The target is a nucleotidyltransferase domain-containing protein from Chitinophagaceae.

Target sequence: MKDQIHHTIKSMVNSFLPNAQVLLFGSRARGESTIDSDYDLLVITRETYAPRVKMNWESKIRKALVNELNLPFDVIIQSEKEVSQKKNLSGHIVYYAMKEAVEI

Starting nanobody, numbered sequentially along the chain: EVQLVESGGGVVQPGGSLRLSCAASGFTFSGSKMYWYRQAAGIERELIASIRYDGTIYYADSVKGRFTISRDNSENTMYLQMNSLRAEDTGLYYCVKREALRFAISGPYGVKHWGQGTLVTVSS

The two are predicted to dock like this:
């Protein structure tokens, strides 16, 4: 069951952003989730996009996942460069996400 | 201080309709993800709908097609239109907000703030 959901998430994200890495974080990654918990996704891209472009992709991907899986999702896109810069900066969501993230 | 005040609950016959409201204050409403949960006696709280500021809406299968979530950012208010009500819809309905996934937030992200609830009773 979880493996099918993760496979679908990965396939759908990659249909919009080929070669993007998808990490799960939040309560589901920590094993503290309920059936109704959000899926919190960090999508890592090779290229750095402008903030408006990221917001547009985040919205498209989020809507597609909710429509396909009928589960609550949140999606954050960061490039490899942005992750490298932010994973050591306390106070950034990337810092907290990378401490618990599980690749899917 | 975050405050979430639900209203609009009441007693209604099966097949009837109710509209719930959630008045919000103490945070930037227009940038928040908002939720409706419900709890029947002796049962765990159930997420029934959520609405994000970018227009992303989620409905649980149990209410899809009968309930409509919406928001009015100018009034800092979220709504739940409940149509075709059934006995199993009886319960306390809670307005909930999630803390934003912001770069400046430390500690556990996704902390939720809950209102006090409004009672919906569907009975003949």
């Amino acid at each position: 069951m979880k493996d099918q959901i993760h496979h679908t998430i990965k396939s759908m994200v990659n249909s919009f952003l080929p070669n993007a890495q998808v990490l799960l974080f939040g309560s589901r990654a920590r094993g503290e989730s309920t059936i109704d918990s959000d899926y919190d996704l960090l999508v890592i891209t090779r290229e750095t996009y402008a903030p408006r472009v990221k917001m547009n992709w985040e919205s498209k991907i989020r809507k597609a996942l909710v429509n396909e899986l009928n589960l609550p999702f949140d999606v954050i896109i960061q490039s490899e460069k942005e992750v490298s810069q932010k994973k050591n900066l306390s106070g950034h969501i990337v810092y907290y996400a990378m401490k618990e993230a599980v690749e899917i | 201080e975050v405050q979430l005040v639900e209203s609009g609950g009441g007693v209604v016959q099966p097949g009837g309709s109710l509209r719930l409201s959630c008045a919000a204050s103490g945070f930037t409403f227009s940038g928040s993800k908002m939720y409706w949960y419900r709890q029947a006696a002796g049962i765990e709280r159930e997420l029934i709908a959520s609405i994000r500021y970018d227009g992303t809406i989620y409905y649980a299968d149990s209410v899809k097609g009968r309930f409509t979530i919406s928001r009015d950012n100018s009034e800092n208010t979220m709504y739940l239109q409940m149509n075709s009500l059934r006995a199993e819809d009886t319960g306390l309905y809670y307005c909930v907000k999630r803390e934003a996934l912001r770069f400046a937030i430390s500690g556990p992200y996704g902390v939720k703030h809950w209102g006090q609830g409004t009672l919906v009773t569907v009975s003949s």

Every structure and every effect on binding described here is computed rather than measured.

## Round 1: D54→N

In the binder's CDR2, D54 forms a hydrogen bond with target S59 and a salt bridge with target R62. What does D54→N do to the starting design?

Prediction: The variant is far less likely to bind, by the model, and cannot be placed reliably on the target. Asparagine keeps the size of aspartate and can still form hydrogen bonds, so the missing charge opposite R62 is the likely cause.

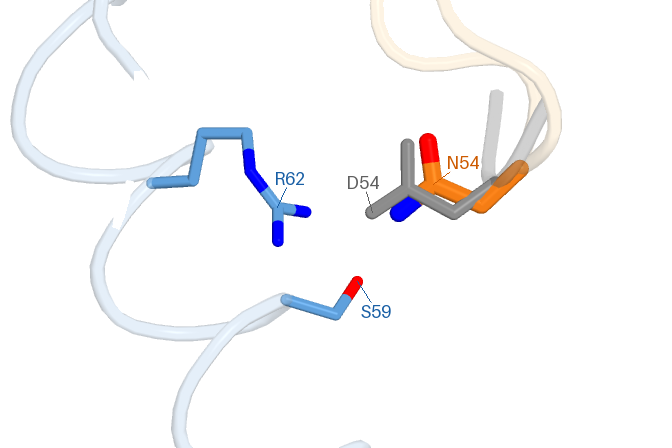
D54→N laid onto the starting pose near target S59 and R62, with the old side chain gray, the new one orange and target residues blue. Dashes in these pictures mark polar contacts in a single prediction; the discussion ignores those that don't recur across predictions.

## Round 2: Y58→V

Binder Y58, also in CDR2, rests against target V66, N70, L71 and P72. How does Y58→V compare with the start?

Prediction: The two score about level, and the start remains the running best. Valine still meets N70, L71 and P72, while binder T56 takes over the contact with V66. Elsewhere, hydrogen bonds are both gained and lost. A smaller nonpolar side chain appears sufficient for this patch.

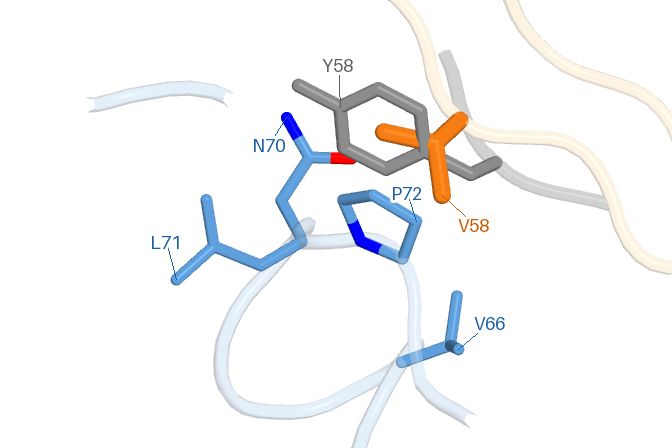
Y58→V beside target V66, N70, L71 and P72.

## Round 3: R98→V

From the binder's CDR3, R98 lies against target D38 and forms salt bridges with D38, D40 and D74. What follows from R98→V?

Prediction: The mutation is predicted to destabilize the complex severely, and no dependable pose emerges. Valine is short and uncharged, so it probably leaves this cluster of aspartates without an important positive partner.

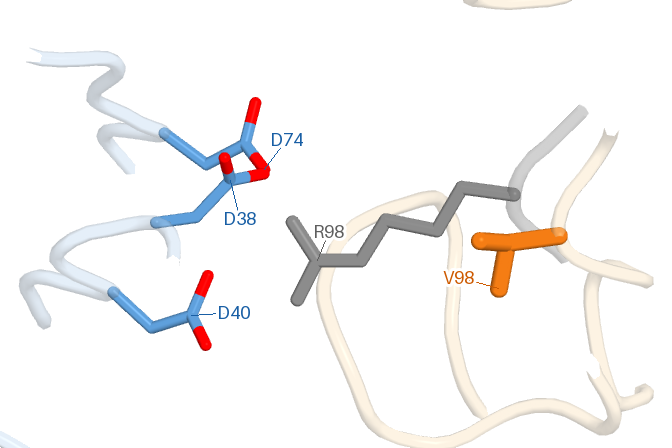
R98→V with target D38, D40 and D74.

## Round 4: F103→Q

Binder F103 in CDR3 leans on target H92. What happens when F103→Q replaces its ring with a polar amide?

Prediction: The change is predicted to be neutral and is not kept. Glutamine only grazes target G91 and I93, which suggests that the ring's contact with H92 contributes little.

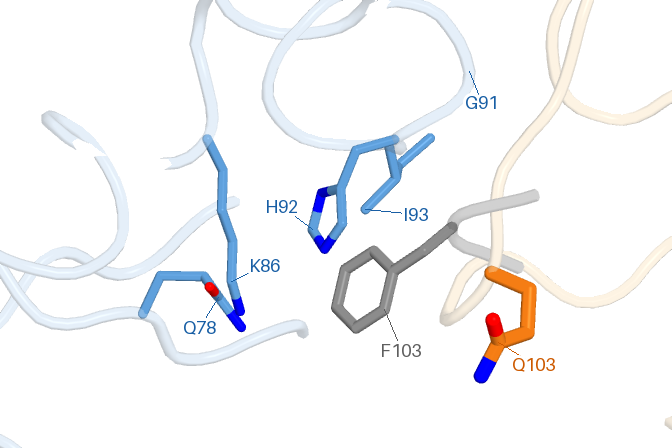
F103→Q among target Q78, K86, G91, H92 and I93.

## Round 5: Y59→W

The binder's CDR2 residue Y59 makes only glancing contact with target N70. How does the larger ring of Y59→W fare?

Prediction: This variant scores below the running best, and its placement is uncertain. So faint a contact does not explain the loss; tyrosine may instead help support the binder's own structure.

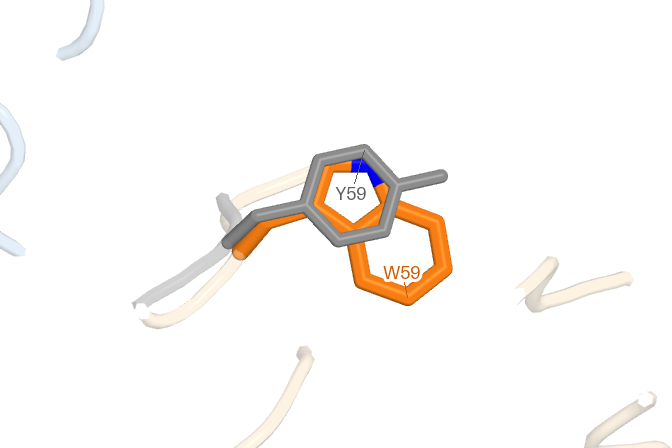
Y59→W, with no target residue near enough to be drawn.

## Round 6: T56→V

Binder T56 in CDR2 sits against R62 and K63 on a target helix. What is the effect of T56→V, which swaps a hydroxyl for a methyl?

Prediction: The nanobody is predicted to bind more weakly, with no well-defined pose. Since the shape is nearly unchanged, the hydroxyl seems to matter, perhaps because it suits the charged surroundings or steadies the loop.

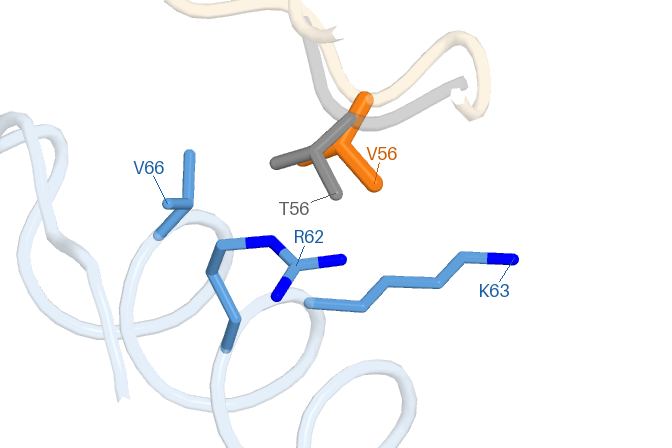
T56→V next to target R62, K63 and V66.

## Round 7: T56→A

The running best still has T56 against target R62 and K63. What if T56→A trims that side chain to a methyl?

Prediction: Alanine is predicted to be deleterious, and the binding arrangement is unresolved. Valine and alanine differ in size but both lack the hydroxyl, which supports a role for that group, although the contacts show no hydrogen bond from it to the target.

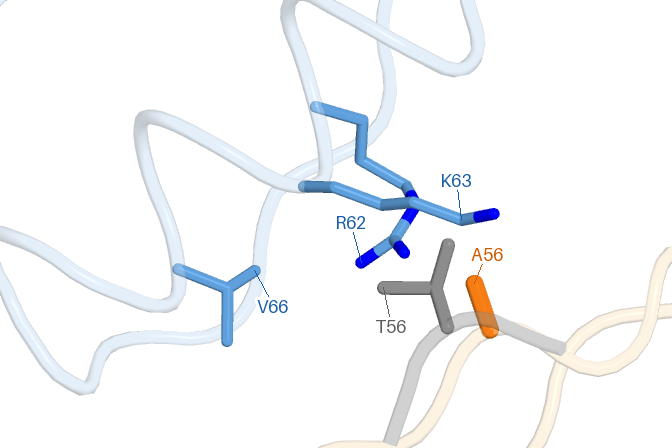
T56→A next to target R62, K63 and V66.

## Round 8: Y59→L

Binder Y59 just brushes target N70. How does the aliphatic replacement Y59→L compare?

Prediction: By the model, it is less likely to bind, and no pose can be trusted. With both a larger and a smaller side chain disfavored, tyrosine's particular shape or hydroxyl may be useful within the nanobody.

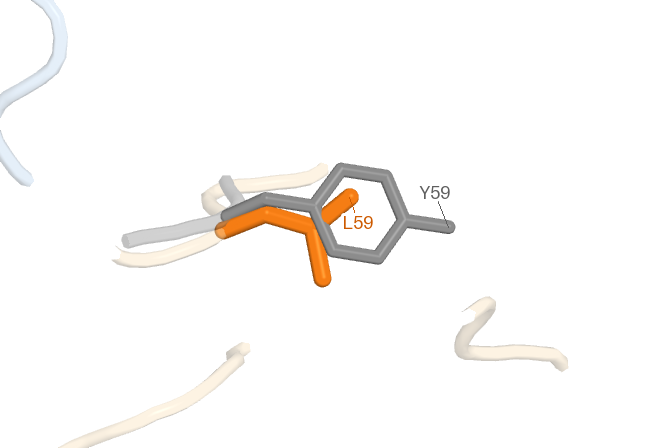
Y59→L, with no target residue within drawing range.

## Round 9: Y53→T

Binder Y53 lies in CDR2 between R52 and D54 but has no consistent contact with the target. What does Y53→T do?

Prediction: The mutation is predicted to be beneficial, and this variant becomes the running best. T53 has no consistent target contact either. However, binder K33 gains a hydrogen bond to the backbone of target F73, and binder Y35 and D54 settle against target D38 and S59, respectively. The benefit is probably indirect, with the smaller residue letting its neighbors seat better.

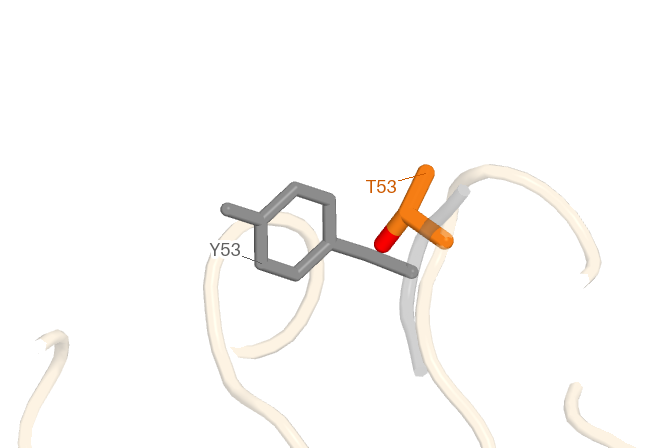
Y53→T, with no target residue close enough to show.

## Round 10: L101→M

In the design carrying T53, the CDR3 residue L101 nestles against target F25, D40, D74 and I76. What comes of L101→M?

Prediction: The variant is about as likely to bind, by the model, and leucine stays. Methionine reaches the same residues, presumably because it is similarly sized, nonpolar and flexible. Binder R98 loses its packing with target D38, and binder Y109 its hydrogen bond to target E100, at no clear net cost.

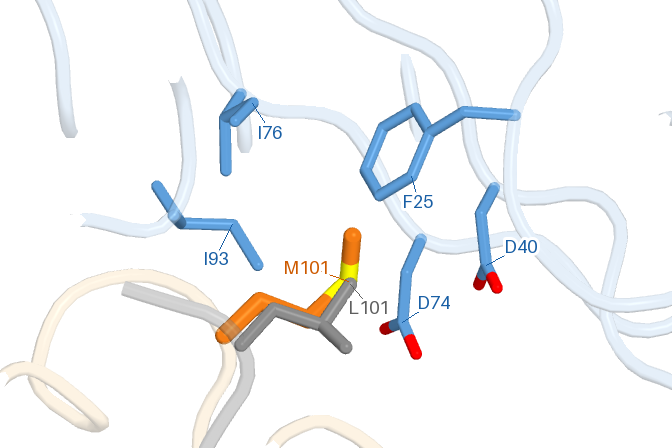
L101→M among target F25, D40, D74, I76 and I93.

## Round 11: K33→I

In the binder's CDR1, K33 forms salt bridges with target D38 and D74 and a hydrogen bond to the F73 backbone. How does K33→I fare?

Prediction: It scores above the running best, so Y53→T/K33→I is carried forward. Isoleucine only skims D74, but the backbone of binder L101 gains a hydrogen bond to that residue, while the backbone of binder D54 loses one to target K63. Lysine may have been redundant, or costly to bury, with binder R52 and R98 already crowding positive charge around the same acidic patch.

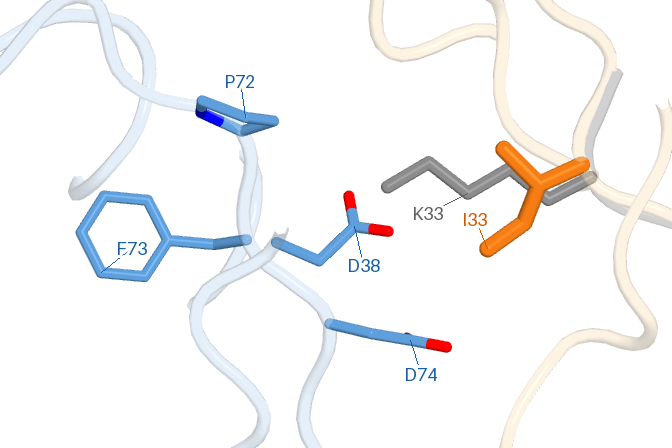
K33→I near target D38, P72, F73 and D74.

## Round 12: P108→N

Binder P108 in CDR3 makes no lasting contact with the target. What happens when P108→N removes its constraint on the backbone?

Prediction: The effect is predicted to be neutral, and proline is retained. Asparagine does not engage the target either, and binder L101 slips away from target I93. The loop apparently does not depend on proline's rigidity here.

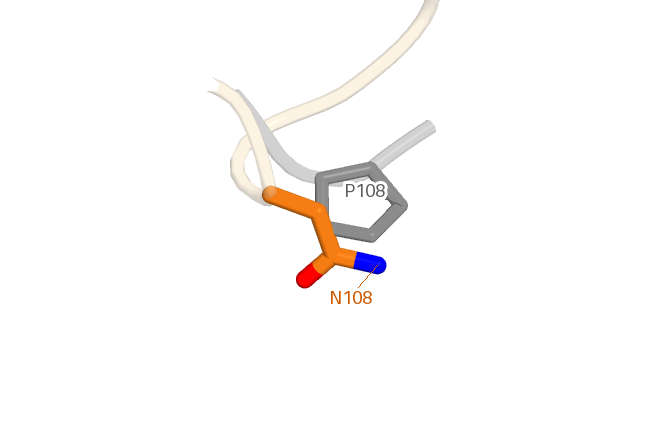
P108→N, with no target residue near enough to appear.

## Round 13: R98→N

Binder R98 still presses on target D38 and pairs with the charges of D38, D40 and D74. What is the result of R98→N, which puts a polar amide there?

Prediction: This nanobody is predicted to bind much more weakly. N98 holds no steady contact, binder Y35 loses its packing with D38, and binder Y109 loses its hydrogen bond to the target's G26 backbone. Taken with the valine result, this suggests that the site needs arginine's charge and reach, and that polarity alone is not enough.

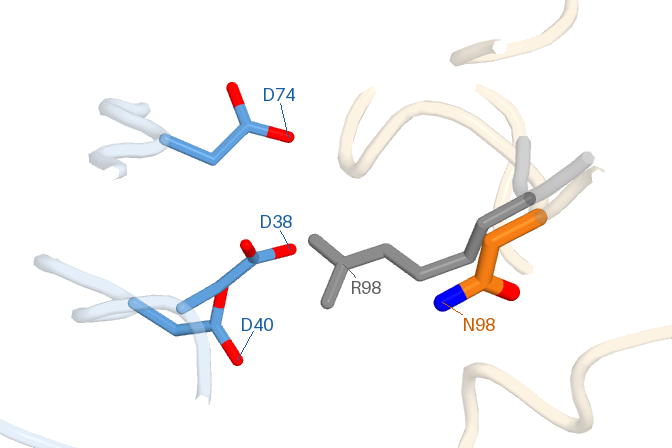
R98→N with target D38, D40 and D74.

## Round 14: L101→V

Binder L101 now contacts target F25, D40, D74, I76 and I93, and its backbone forms a hydrogen bond with D74. How does L101→V compare?

Prediction: Valine scores far below the running best. The backbone hydrogen bond and the contacts with F25 and D74 survive, but those with D40, I76 and I93 disappear. Valine is probably too short to fill the space that leucine and methionine occupy.

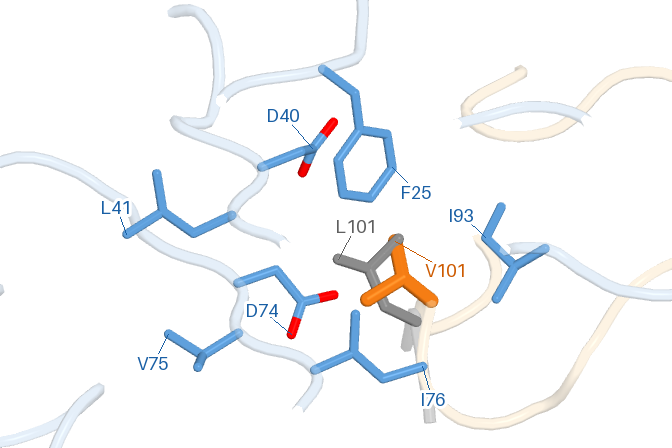
L101→V among target F25, D40, L41, D74, V75, I76 and I93.

## Round 15: L101→I

With binder L101 still against target F25, D40, D74, I76 and I93, what does its isomer do in L101→I?

Prediction: Isoleucine is predicted to destabilize the complex, though less than valine. It keeps F25, D74, I76 and the backbone hydrogen bond and adds target V75, but misses D40 and I93. Both disfavored residues branch next to the backbone, so shape seems to matter along with size.

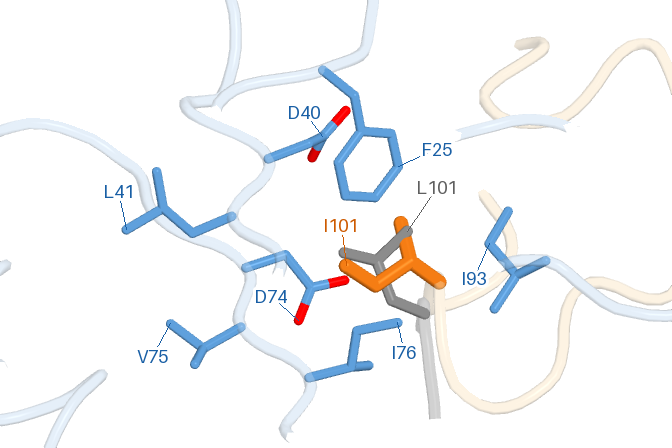
L101→I among target F25, D40, L41, D74, V75, I76 and I93.

## Round 16: K112→H

Near the end of the binder's CDR3, K112 has only marginal contact with target D38. What follows from K112→H?

Prediction: The mutation is predicted to be strongly deleterious. Histidine has no regular contact with the target, and binder R98 no longer packs against D38. Lysine may provide a longer-range attraction to the acidic patch that the shorter, mostly uncharged histidine cannot.

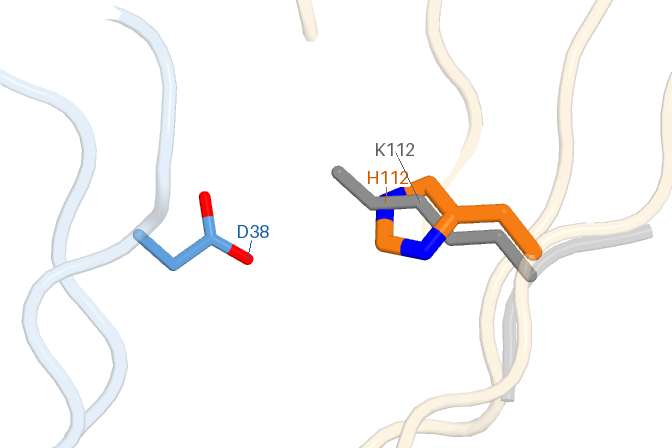
K112→H beside target D38.

## Round 17: K112→E

Binder K112 remains at the fringe of target D38. What happens when K112→E reverses its charge?

Prediction: The variant is less likely to bind, by the model, and glutamate finds no steady partner on the target. Both replacements remove a positive charge, which may account for both losses. Neither charge nor the contacts clearly explain why glutamate costs less than histidine.

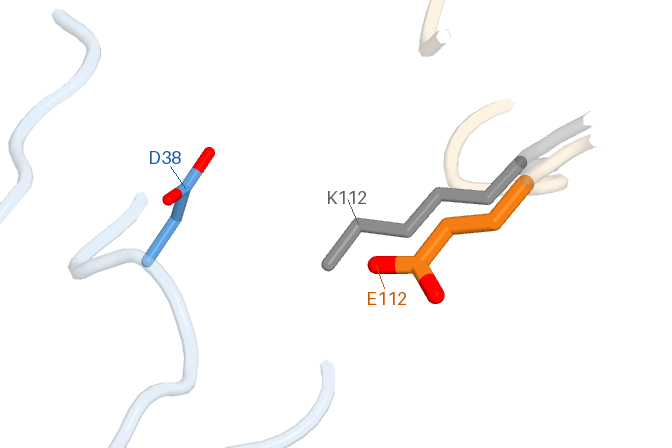
K112→E beside target D38.

## Round 18: Y58→W

In the running best, Y58 lies on the target loop residues N70, L71 and P72. How does Y58→W fare?

Prediction: The tryptophan variant is predicted to bind more weakly. It keeps those contacts and even adds a hydrogen bond to the N70 backbone, so the contacts do not explain the result. Since valine was tolerated in the starting design, excess bulk is one possibility.

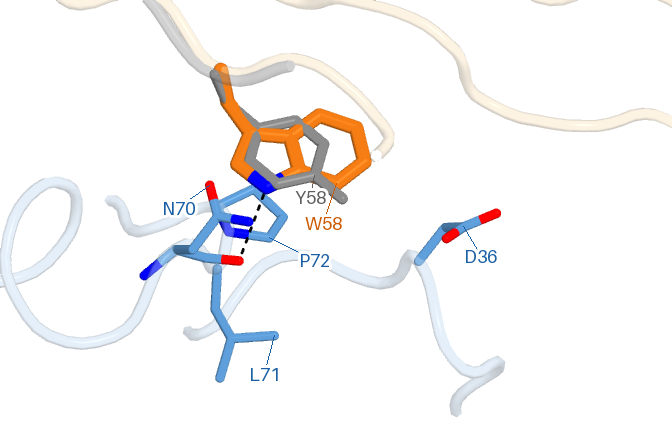
Y58→W near target D36, N70, L71 and P72.

## Round 19: R52→N

Binder R52 in CDR2 forms a salt bridge with target D38, donates a hydrogen bond to the target's F73 backbone and lies against target R62. What does R52→N do?

Prediction: The design is predicted to bind much more tightly and becomes the running best. N52 still touches R62 and forms a hydrogen bond with target D74. Binder I33 now packs against D74, binder L101 reaches target V75, and binder K112 forms a salt bridge with D38. Removing the arginine probably relieves repulsion from R62 and lets the surfaces fit more closely.

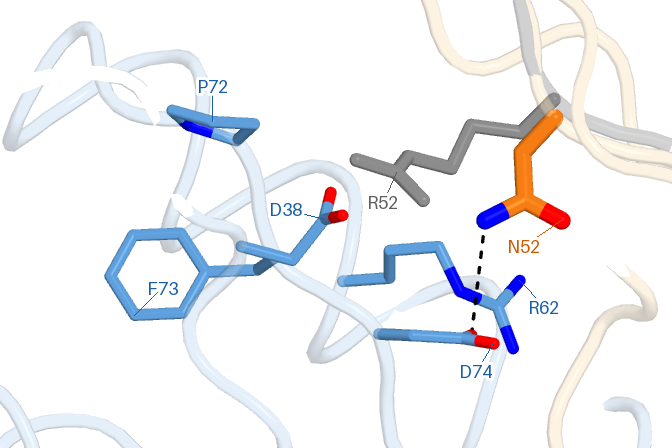
R52→N with target D38, R62, P72, F73 and D74.

## What the predictions favor

The best design overall carries K33→I/R52→N/Y53→T. It scores far above the start, and its interface is modelled with confidence.

Final sequence: EVQLVESGGGVVQPGGSLRLSCAASGFTFSGSIMYWYRQAAGIERELIASINTDGTIYYADSVKGRFTISRDNSENTMYLQMNSLRAEDTGLYYCVKREALRFAISGPYGVKHWGQGTLVTVSS

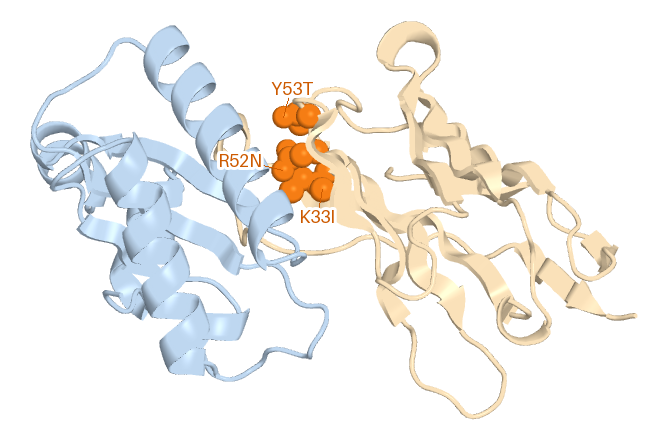
The whole final complex, with the target pale blue, the binder pale orange and the side chains of K33→I/R52→N/Y53→T as orange spheres.

Opposite the target's acidic patch, the predictions favor long, positive side chains in CDR3: binder R98 for target D38 and D40, and binder K112 for D38. More positive charge is not always better, however. Binder position 33 does better with nonpolar isoleucine, and position 52, next to target R62, with neutral asparagine, even though each gives up salt bridging.

Along the target helix bearing S59, R62 and K63, the model prefers a negative charge at binder position 54 and threonine at 56, with threonine favored over tyrosine at nearby 53. The surface around target F25 and I76 suits leucine or methionine at binder position 101, and the target's N70 to P72 loop accepts tyrosine or valine at binder position 58. In the final model, binder Y109 also packs against target F25, G26, I93 and Y96, binder Y35 bonds with target D38, and binder R102 pairs with target E58, but no mutation tests their importance.

In the binder, the predictions argue against removing the charge at 54, 98 or 112, branching next to the backbone at 101, dropping the hydroxyl at 56, placing tryptophan at 58, and replacing Y59 with tryptophan or leucine.